# Designing a minibinder for tRNA 2-thiouridine synthesizing protein C

The target is tRNA 2-thiouridine synthesizing protein C from Thalassotalea. Its binding site combines a helical surface of charged and hydrophobic side chains with neighboring strands. The binder is an 88-residue miniprotein that meets this site mainly through its first and fourth helices.

Target sequence: MHKVKQVAILNAVAPLALHDSKDALDLALIFGTYEQQTAMFFQGDGVYQVMANQQPETLGIKNHLKTYAALPFYDVETFYVCEESLNKRQLEPNFTVPGAKVLNKTDFAQALTQYDLLFRF

Starting binder: DLSEERIARFLRFLYQITELFGDEKIARKFAESFAEAFESSSSSSDSELVELLRQNMDLLLKNGMSPEDRDRLFRIIIRRWRKIRFQQ

A model of the two together, with the target as the first chain:
Amino acid sequence: MHKVKQVAILNAVAPLALHDSKDALDLALIFGTYEQQTAMFFQGDGVYQVMANQQPETLGIKNHLKTYAALPFYDVETFYVCEESLNKRQLEPNFTVPGAKVLNKTDFAQALTQYDLLFRF
Amino acid sequence: DLSEERIARFLRFLYQITELFGDEKIARKFAESFAEAFESSSSSSDSELVELLRQNMDLLLKNGMSPEDRDRLFRIIIRRWRKIRFQQ
Repeated sequence: MHKVKQVAILNAVAPLALHDSKDALDLALIFGTYEQQTAMFFQGDGVYQVMANQQPETLGIKNHLKTYAALPFYDVETFYVCEESLNKRQLEPNFTVPGAKVLNKTDFAQALTQYDLLFRF
Repeated sequence: DLSEERIARFLRFLYQITELFGDEKIARKFAESFAEAFESSSSSSDSELVELLRQNMDLLLKNGMSPEDRDRLFRIIIRRWRKIRFQQ
């Protein structure tokens, strides 16, 4: 088997941009299914994708949150959230995914450079 | 040129996908054909370019990927192309 790649998926859009956020999540599932080491990064409005205390008003948002809960079973277990993005939005670091790590601007950028491939959504 | 930058961005995305799930030589051959079709004025229509991608998707992706995952990935690739093409 060829070498496993380290892959970063960067989410920068709110859940209301449903295809972008859904496509990123579908890609994460595919990467996990095919054994790529995948990390999910959230900045800008993307932080809303993993915030606790959301009230899902549509089936699509409910399914989106349910799929995030399933990611660890596909070995997608690394979640980084941009501190600057949270602070600008006055959001507390309470997330729907376990083990999410808040990184300041510098550490967030540095963590992204550790990956072989980067997919921006 | 803005259109040249857009095609380059899409092909970079496609190369990343084929690095994971495809073959570099096949991807490069397809990329040349796709760029040529895009630069042709009559071939720059969205439907023709999407059909070119569809016709070549089975060659670009691994045989070991399930049909459902291949179809899902294809829809992601098409949406990415359209987003890049029509981005202001």

All structures and binding effects here are computed, not measured, and may be mistaken. Each mutant is built from the incumbent, the best design so far, and compared with it. Substitutions always refer to the binder.

## The two contact helices

Is the F13N, D69E, L73F, R80F mutant a stronger binder than the incumbent? No, it is predicted to be far weaker. In helix 4, Glu69 keeps the hydrogen bond to target Tyr34, and Phe73 gains packing against target Leu27, Ile30 and Phe31. But Phe80 loses arginine's hydrogen bond to the backbone of target Arg120. In helix 1, Asn13 bonds to the target's Leu118 backbone while Gln16 stops doing so. The added aromatic packing evidently does not rescue this combination.

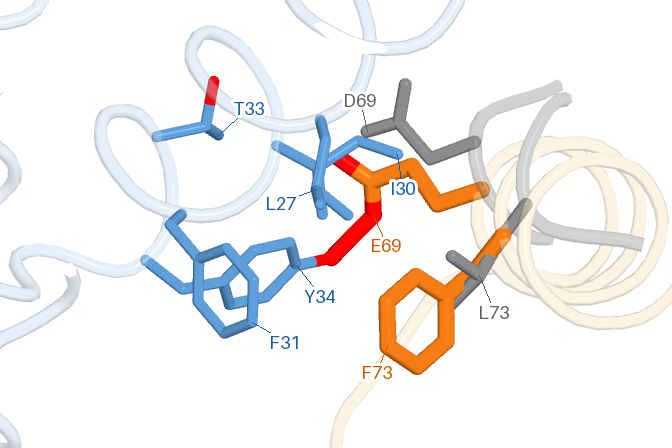
D69E and L73F beside target Leu27, Ile30, Phe31 and Tyr34, with old side chains gray, new ones orange and target residues blue. Only one of the repeated predictions is pictured each time, with dashes for its possible hydrogen bonds; some don't hold up in repeat predictions, and the text doesn't count them.

Good or bad for binding: Q16V, L73V and R79Q? Very bad, by prediction. Val16 still rests on target Leu117 and Phe119, but its hydrocarbon side chain cannot hydrogen bond to the Leu118 backbone. Neutral Gln79 gives up the salt bridge to target Asp23 and only grazes that region. Val73 settles against target Ile30, which seems poor compensation.

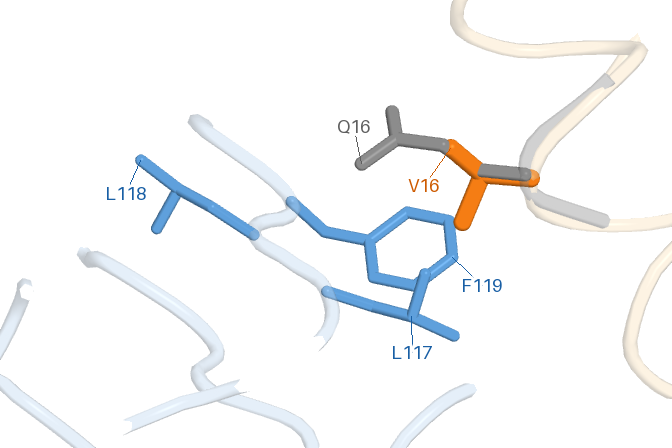
Q16V beside target Leu117, Leu118 and Phe119.

Should we expect I17L, E19Q, L20F and F21M to leave binding intact, or change it? The prediction is a change for the worse. Leu17 adds contact with target Phe31, but its neighbors in helix 1 lose ground. Leu20 had nestled among target Lys5, Val7, Phe31, Gln36, Leu117 and Phe119, whereas the bulkier Phe20 meets only Phe31 and Tyr34. Gln19 drops the salt bridge to target Lys5, and Met21 keeps none of phenylalanine's packing.

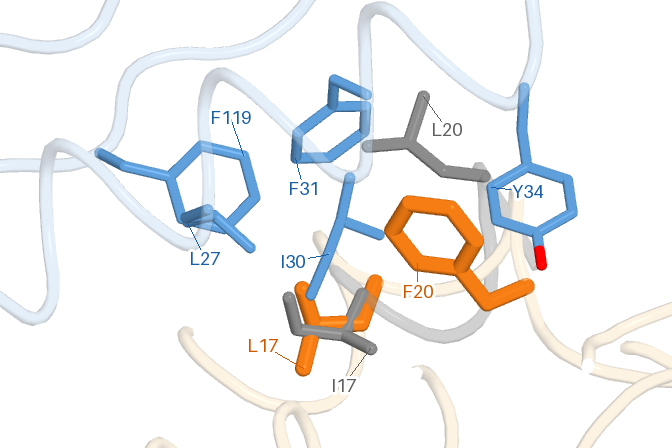
L20F and I17L near target Phe31, Tyr34 and Phe119, with the old binder laid onto the new pose.

Is the L20M, F21Q, L73V, R79Y mutant worth synthesizing for tighter binding? No, it is predicted to bind far worse. Met20 retains only part of leucine's pocket, and polar Gln21 abandons the hydrophobic patch of target Ile30, Phe31 and Tyr34. Val73 again meets target Ile30, while Tyr79 leans on target His19 without pairing with Asp23. Both helices lose contacts, so the blame cannot be narrowed to one.

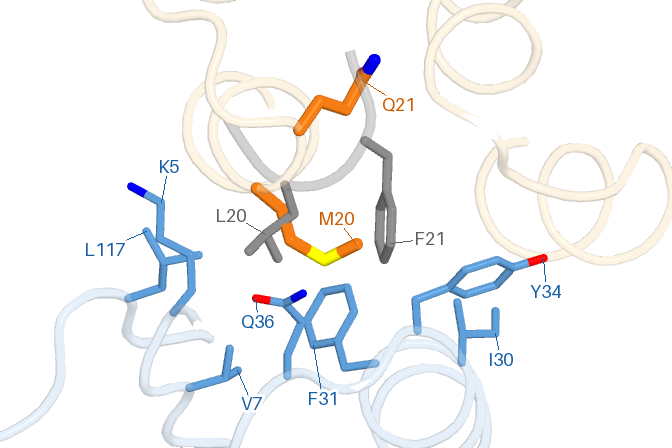
L20M and F21Q near target Ile30, Phe31, Tyr34, Gln36 and Leu117.

Does the Q16I, F21D, I76M mutant bind more strongly than the incumbent? No, the prediction is far weaker binding, and the model cannot place it reliably. Only the old contacts offer clues. Gln16 supplied a hydrogen bond, Ile76 lay against target Asp23, Asp26 and Leu27, and Phe21 covered hydrophobic surface, where aspartate's charge would probably be costly.

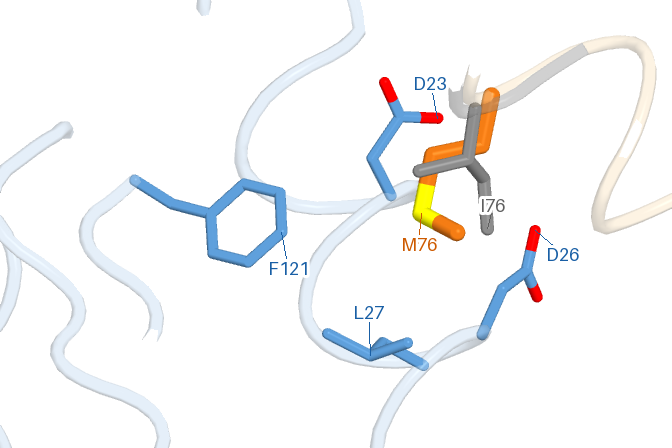
I76M with target Asp23, Asp26, Leu27 and Phe121.

## The polar edges and the target's strands

Are G22I, M65V, R70L and R79N good or bad for binding? Good, according to the prediction. Asn79 replaces the salt bridge to target Asp23 with a hydrogen bond and stays against His19, so a positive charge seems dispensable here. Val65 packs on target Tyr34 as methionine did, Ile22 brushes target Lys3, and position 70 stays off the interface.

Elsewhere, binder Phe13 reaches target Phe121, binder Leu73 settles on target Ile30, and binder Glu19 gains a backbone hydrogen bond to target Lys3, though Gln16 loses its bond to the target's Leu118. The gain may reflect this reseating, and no single substitution can claim it. All four carry forward in the new incumbent.

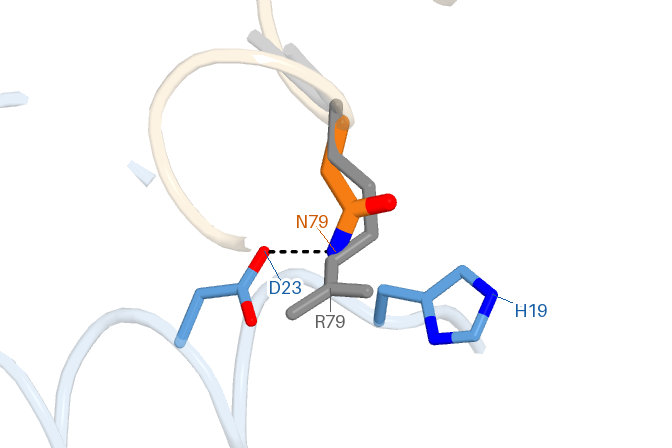
R79N beside target His19 and Asp23.

Will V65I, R75H and R80I preserve binding or change it? They are predicted to change it, much for the worse. Ile65 keeps the contact with target Tyr34, and His75 removes a positive charge from beside target Lys22, which might seem helpful. Ile80, however, trades the hydrogen bond to the target's Arg120 backbone for packing on Phe121, while binder Phe13 loses its own contact with that ring. The missing hydrogen bond is a plausible cause.

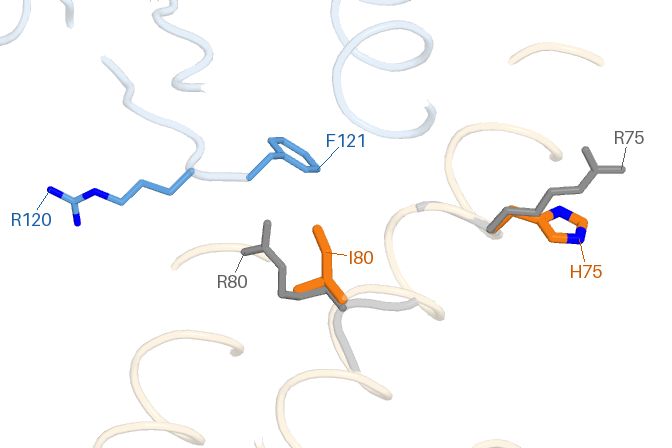
R80I and R75H, shown with target Arg120 and Phe121.

If the goal is tighter binding, is the R9E, Q16N, I78V mutant worth making? Yes, probably, as it is predicted to bind better. Asn16 is shorter than glutamine but still polar, and keeps the packing on target Leu117 and Phe119. Positions 9 and 78 make no lasting target contact before or after. Binder Leu20 picks up target Gln36, but the contacts do little to explain the gain. This mutant becomes the incumbent, with all three substitutions retained.

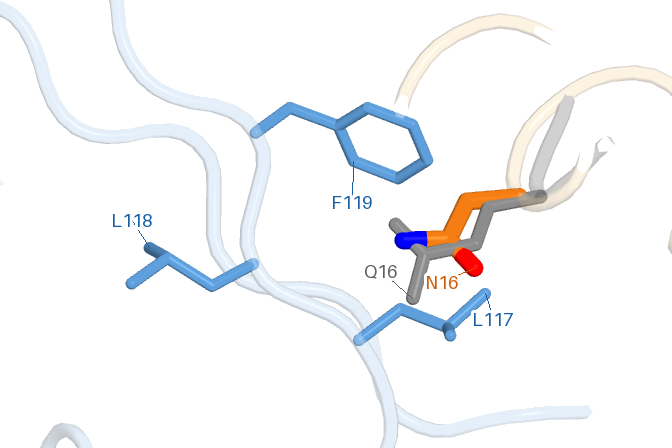
Q16N beside target Leu117, Leu118 and Phe119.

Is the E19Q, L73V, N79Q, R80V mutant stronger than this incumbent? No, it is computed to be far weaker. Gln19 loses glutamate's salt bridges to target Lys3 and Lys5. Gln79 fails to reproduce asparagine's hydrogen bond to target Asp23, despite carrying the same amide, and Val80 cannot bond to the target's Arg120 backbone. Val73 still touches target Ile30, but several polar anchors disappear together.

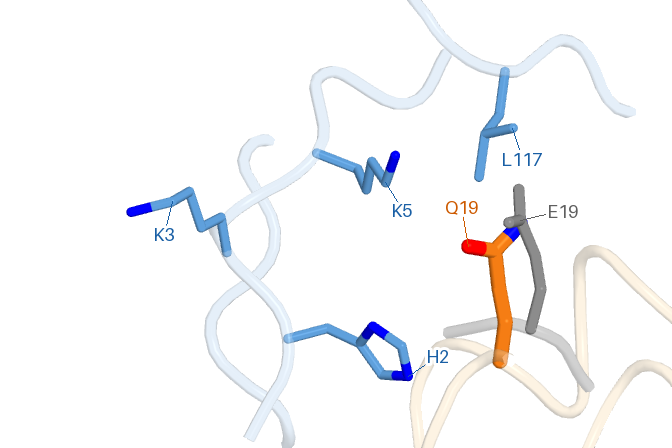
E19Q near target His2, Lys3, Lys5 and Leu117.

## The pocket beside the target's Lys5

Do I17F, E19Y, L20V and N79R help or hurt? They hurt predicted binding. Phe17 only skims target Phe119, where isoleucine packed. Tyr19 lies against target Lys5 and Leu117 but has no charge to pair with the lysines. Val20 stays in the pocket, and Arg79 restores the salt bridge to target Asp23. New backbone hydrogen bonds from positions 19 and 20 to target Lys5 apparently do not cover the losses.

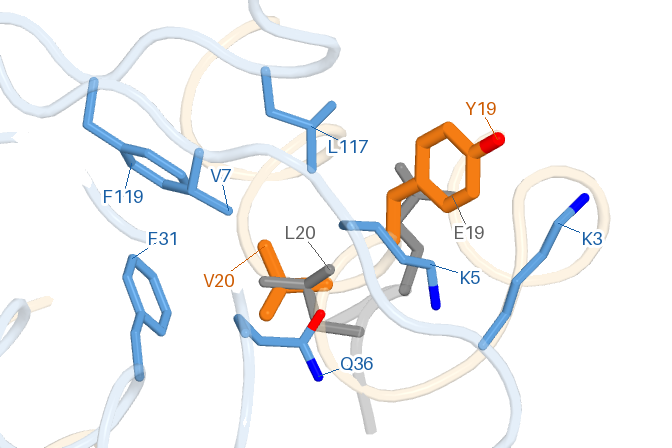
L20V and E19Y among target Lys3, Lys5, Phe31, Gln36, Leu117 and Phe119.

Should E19Y, L20V and D23S leave binding as it is, or shift it? The model shifts it for the worse. Binder position 23 is a loop residue without steady target contact in either form, which points toward the other substitutions. Tyr19 again swaps salt bridges for packing, and the smaller Val20 touches target Phe31, Gln36 and Leu117 but meets Lys5 only through a backbone hydrogen bond. Their individual effects remain entangled.

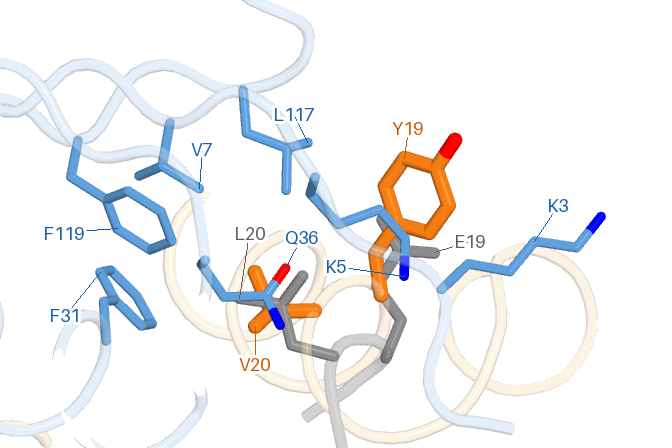
L20V and E19Y near target Lys3, Lys5, Phe31, Gln36 and Leu117.

Does the L20Y, D69F, R72N, I76R mutant merit synthesis as a tighter binder? No, its predicted binding is far worse, with no trustworthy bound arrangement. Tyrosine may crowd Leu20's pocket, phenylalanine cannot make Asp69's hydrogen bond to target Tyr34, and arginine puts a charge where Ile76 covered target Leu27. Arg72 only grazed target Ile30, so it had less to lose.

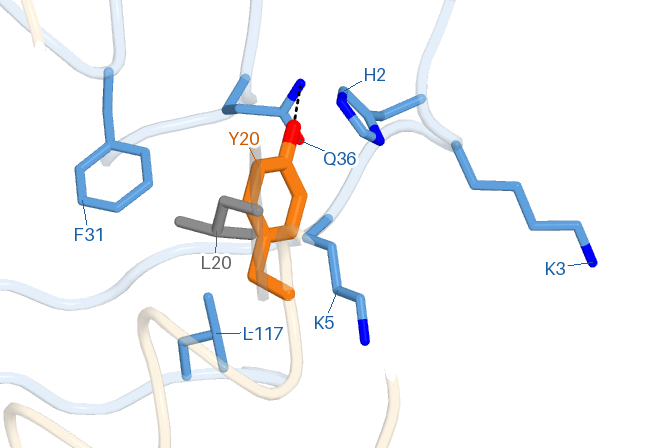
L20Y with target Lys5, Phe31, Gln36 and Leu117.

Is the L20M, E24A, S66I, L73I mutant a stronger binder? No, it is predicted to be weaker. Flexible Met20 keeps leucine's partners and adds target Val7. Ile66 preserves the backbone hydrogen bond to target Tyr34, and Ile73 stays on target Ile30. Ala24 gives up a faint contact with target Lys3, and binder Glu19 loses its backbone bond to that lysine. These modest changes do not clearly explain the decline.

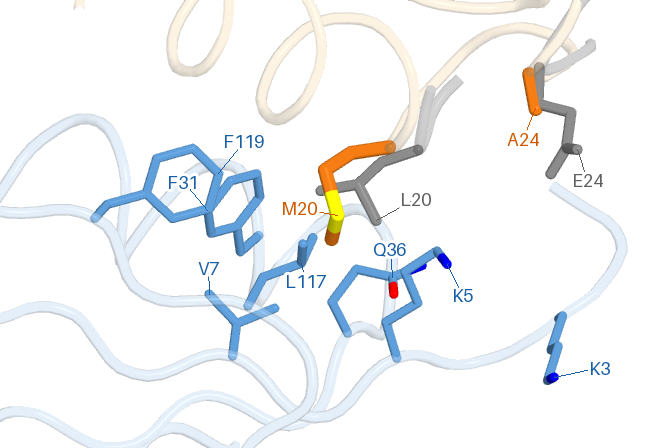
L20M and E24A near target Lys3, Lys5, Val7, Phe31 and Leu117.

## The target's acidic helix and the lysine rim

Good or bad for binding: E24F, G64L, I76L and N79I? The prediction is very bad. Leu76 keeps target Asp23 and Leu27 but misses Asp26, which isoleucine reached. Nonpolar Ile79 cannot hydrogen bond to target Asp23 and also leaves His19. Phe24 finds no steady partner, and Leu64 only brushes target Tyr34, as glycine did, so the extra hydrophobic bulk appears to buy little.

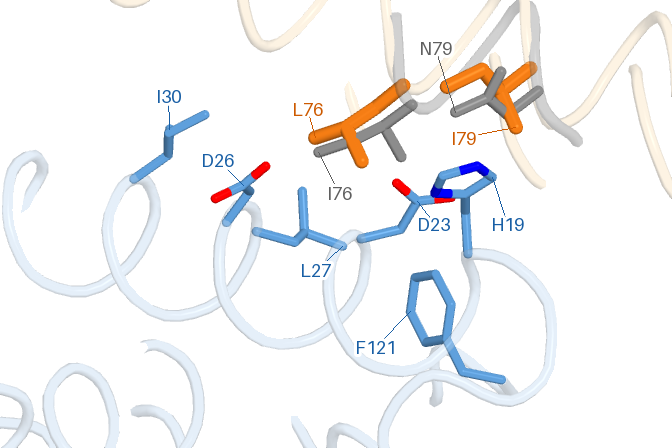
I76L and N79I beside target His19, Asp23, Asp26 and Leu27.

Would E19Q, I22L, I76W and R80V leave binding intact or alter it? They are expected to make it much worse. The large Trp76 reaches target Phe119 and Phe121 but loses Asp26, while binder Phe13 comes off target Phe121. Val80 loses the hydrogen bond to the target's Arg120 backbone, Gln19 offers target Lys5 a hydrogen bond in place of a salt bridge, and Leu22 grazes target His2. Again, extra aromatic contact does not seem to offset lost polar anchors.

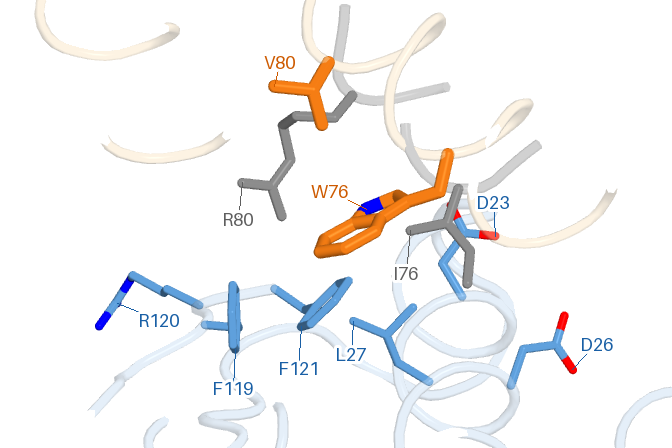
I76W and R80V near target Asp23, Leu27, Phe119, Arg120 and Phe121.

Is the I7L, R75Q, N79R, Q87G mutant worth synthesizing for tighter binding? Probably not, since predicted binding is about the same. Gln75 escapes the like charge of target Lys22 but forfeits a salt bridge to Asp26. Arg79 forms a salt bridge with target Asp23 and a hydrogen bond to His19. These changes may cancel, and positions 7 and 87 lie off the interface. The incumbent stays.

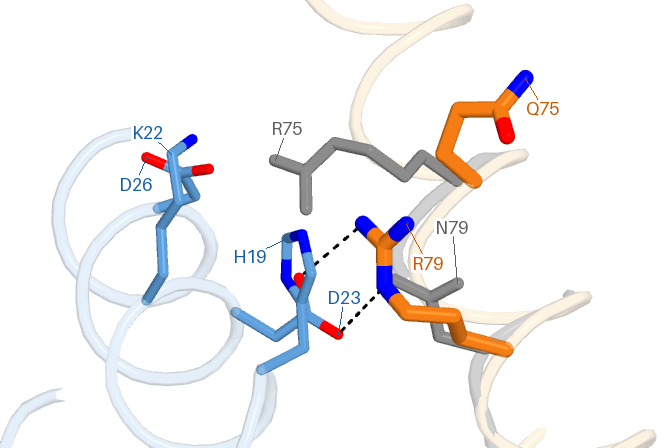
N79R and R75Q beside target His19, Lys22, Asp23 and Asp26.

Does the E19Y, S42E, L49T mutant outdo the incumbent? No, it is predicted to bind more weakly. Tyr19 packs on target Lys3, Lys5 and Leu117 and hydrogen bonds to both lysines, yet makes no salt bridge. Binder Val65 also slips off target Tyr34. Positions 42 and 49 do not touch the target, making the lost charge pairing the likeliest cause, though L49T could affect the binder's own fold.

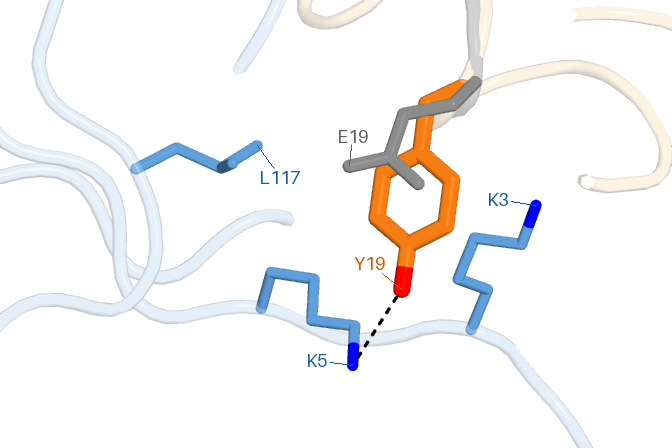
E19Y beside target Lys3, Lys5 and Leu117.

## The interface as a whole

The best design carries R9E, Q16N, G22I, M65V, R70L, I78V and R79N. It is predicted to bind better than the starting design, with a confidently modelled interface.

Its sequence: DLSEERIAEFLRFLYNITELFIDEKIARKFAESFAEAFESSSSSSDSELVELLRQNMDLLLKNGVSPEDLDRLFRIIVNRWRKIRFQQ

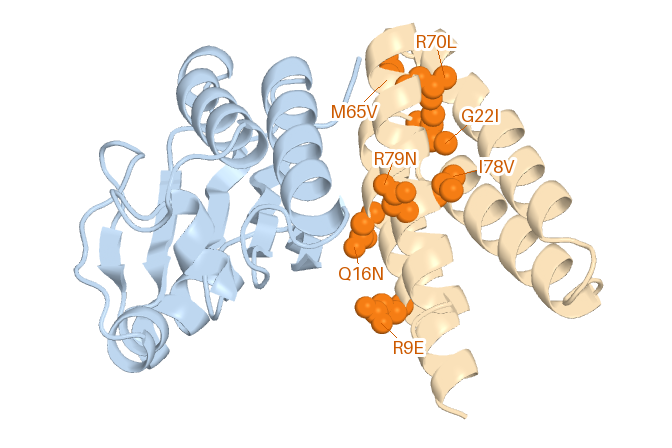
The final complex, with the target pale blue, the binder pale orange and side chains that differ from the start as orange spheres.

What does this target want? Because substitutions came in groups, the preferences at single positions are inferences. The predictions favor a hydrophobic center: binder Phe13 and Ile17 on target Phe119, Leu20 in the pocket by target Phe31 and Leu117, Phe21 and Val65 on target Tyr34, Leu73 on target Ile30, and Ile76 against target Leu27. Every mutant that replaces Leu20, Phe21, Leu73 or Ile76 fares worse, even with a similar side chain.

Around that center, the predictions favor well-matched polar groups. Binder Glu19 supplies a negative charge for target Lys3 and Lys5, and Arg80 a hydrogen bond to the target's Arg120 backbone. Position 79 suits asparagine or arginine, both of which engage target Asp23, and position 16 suits an amide, with asparagine in the best design. Binder Asp69 and the Ser66 backbone hold target Tyr34, while Lys83, never varied, pairs with target Asp20.

The predictions argue against neutralizing position 19, making position 80 hydrophobic, placing polar side chains at 21, or forcing large rings into 20 and 76. On this surface, they favor a close fit with its polar anchors intact over added bulk.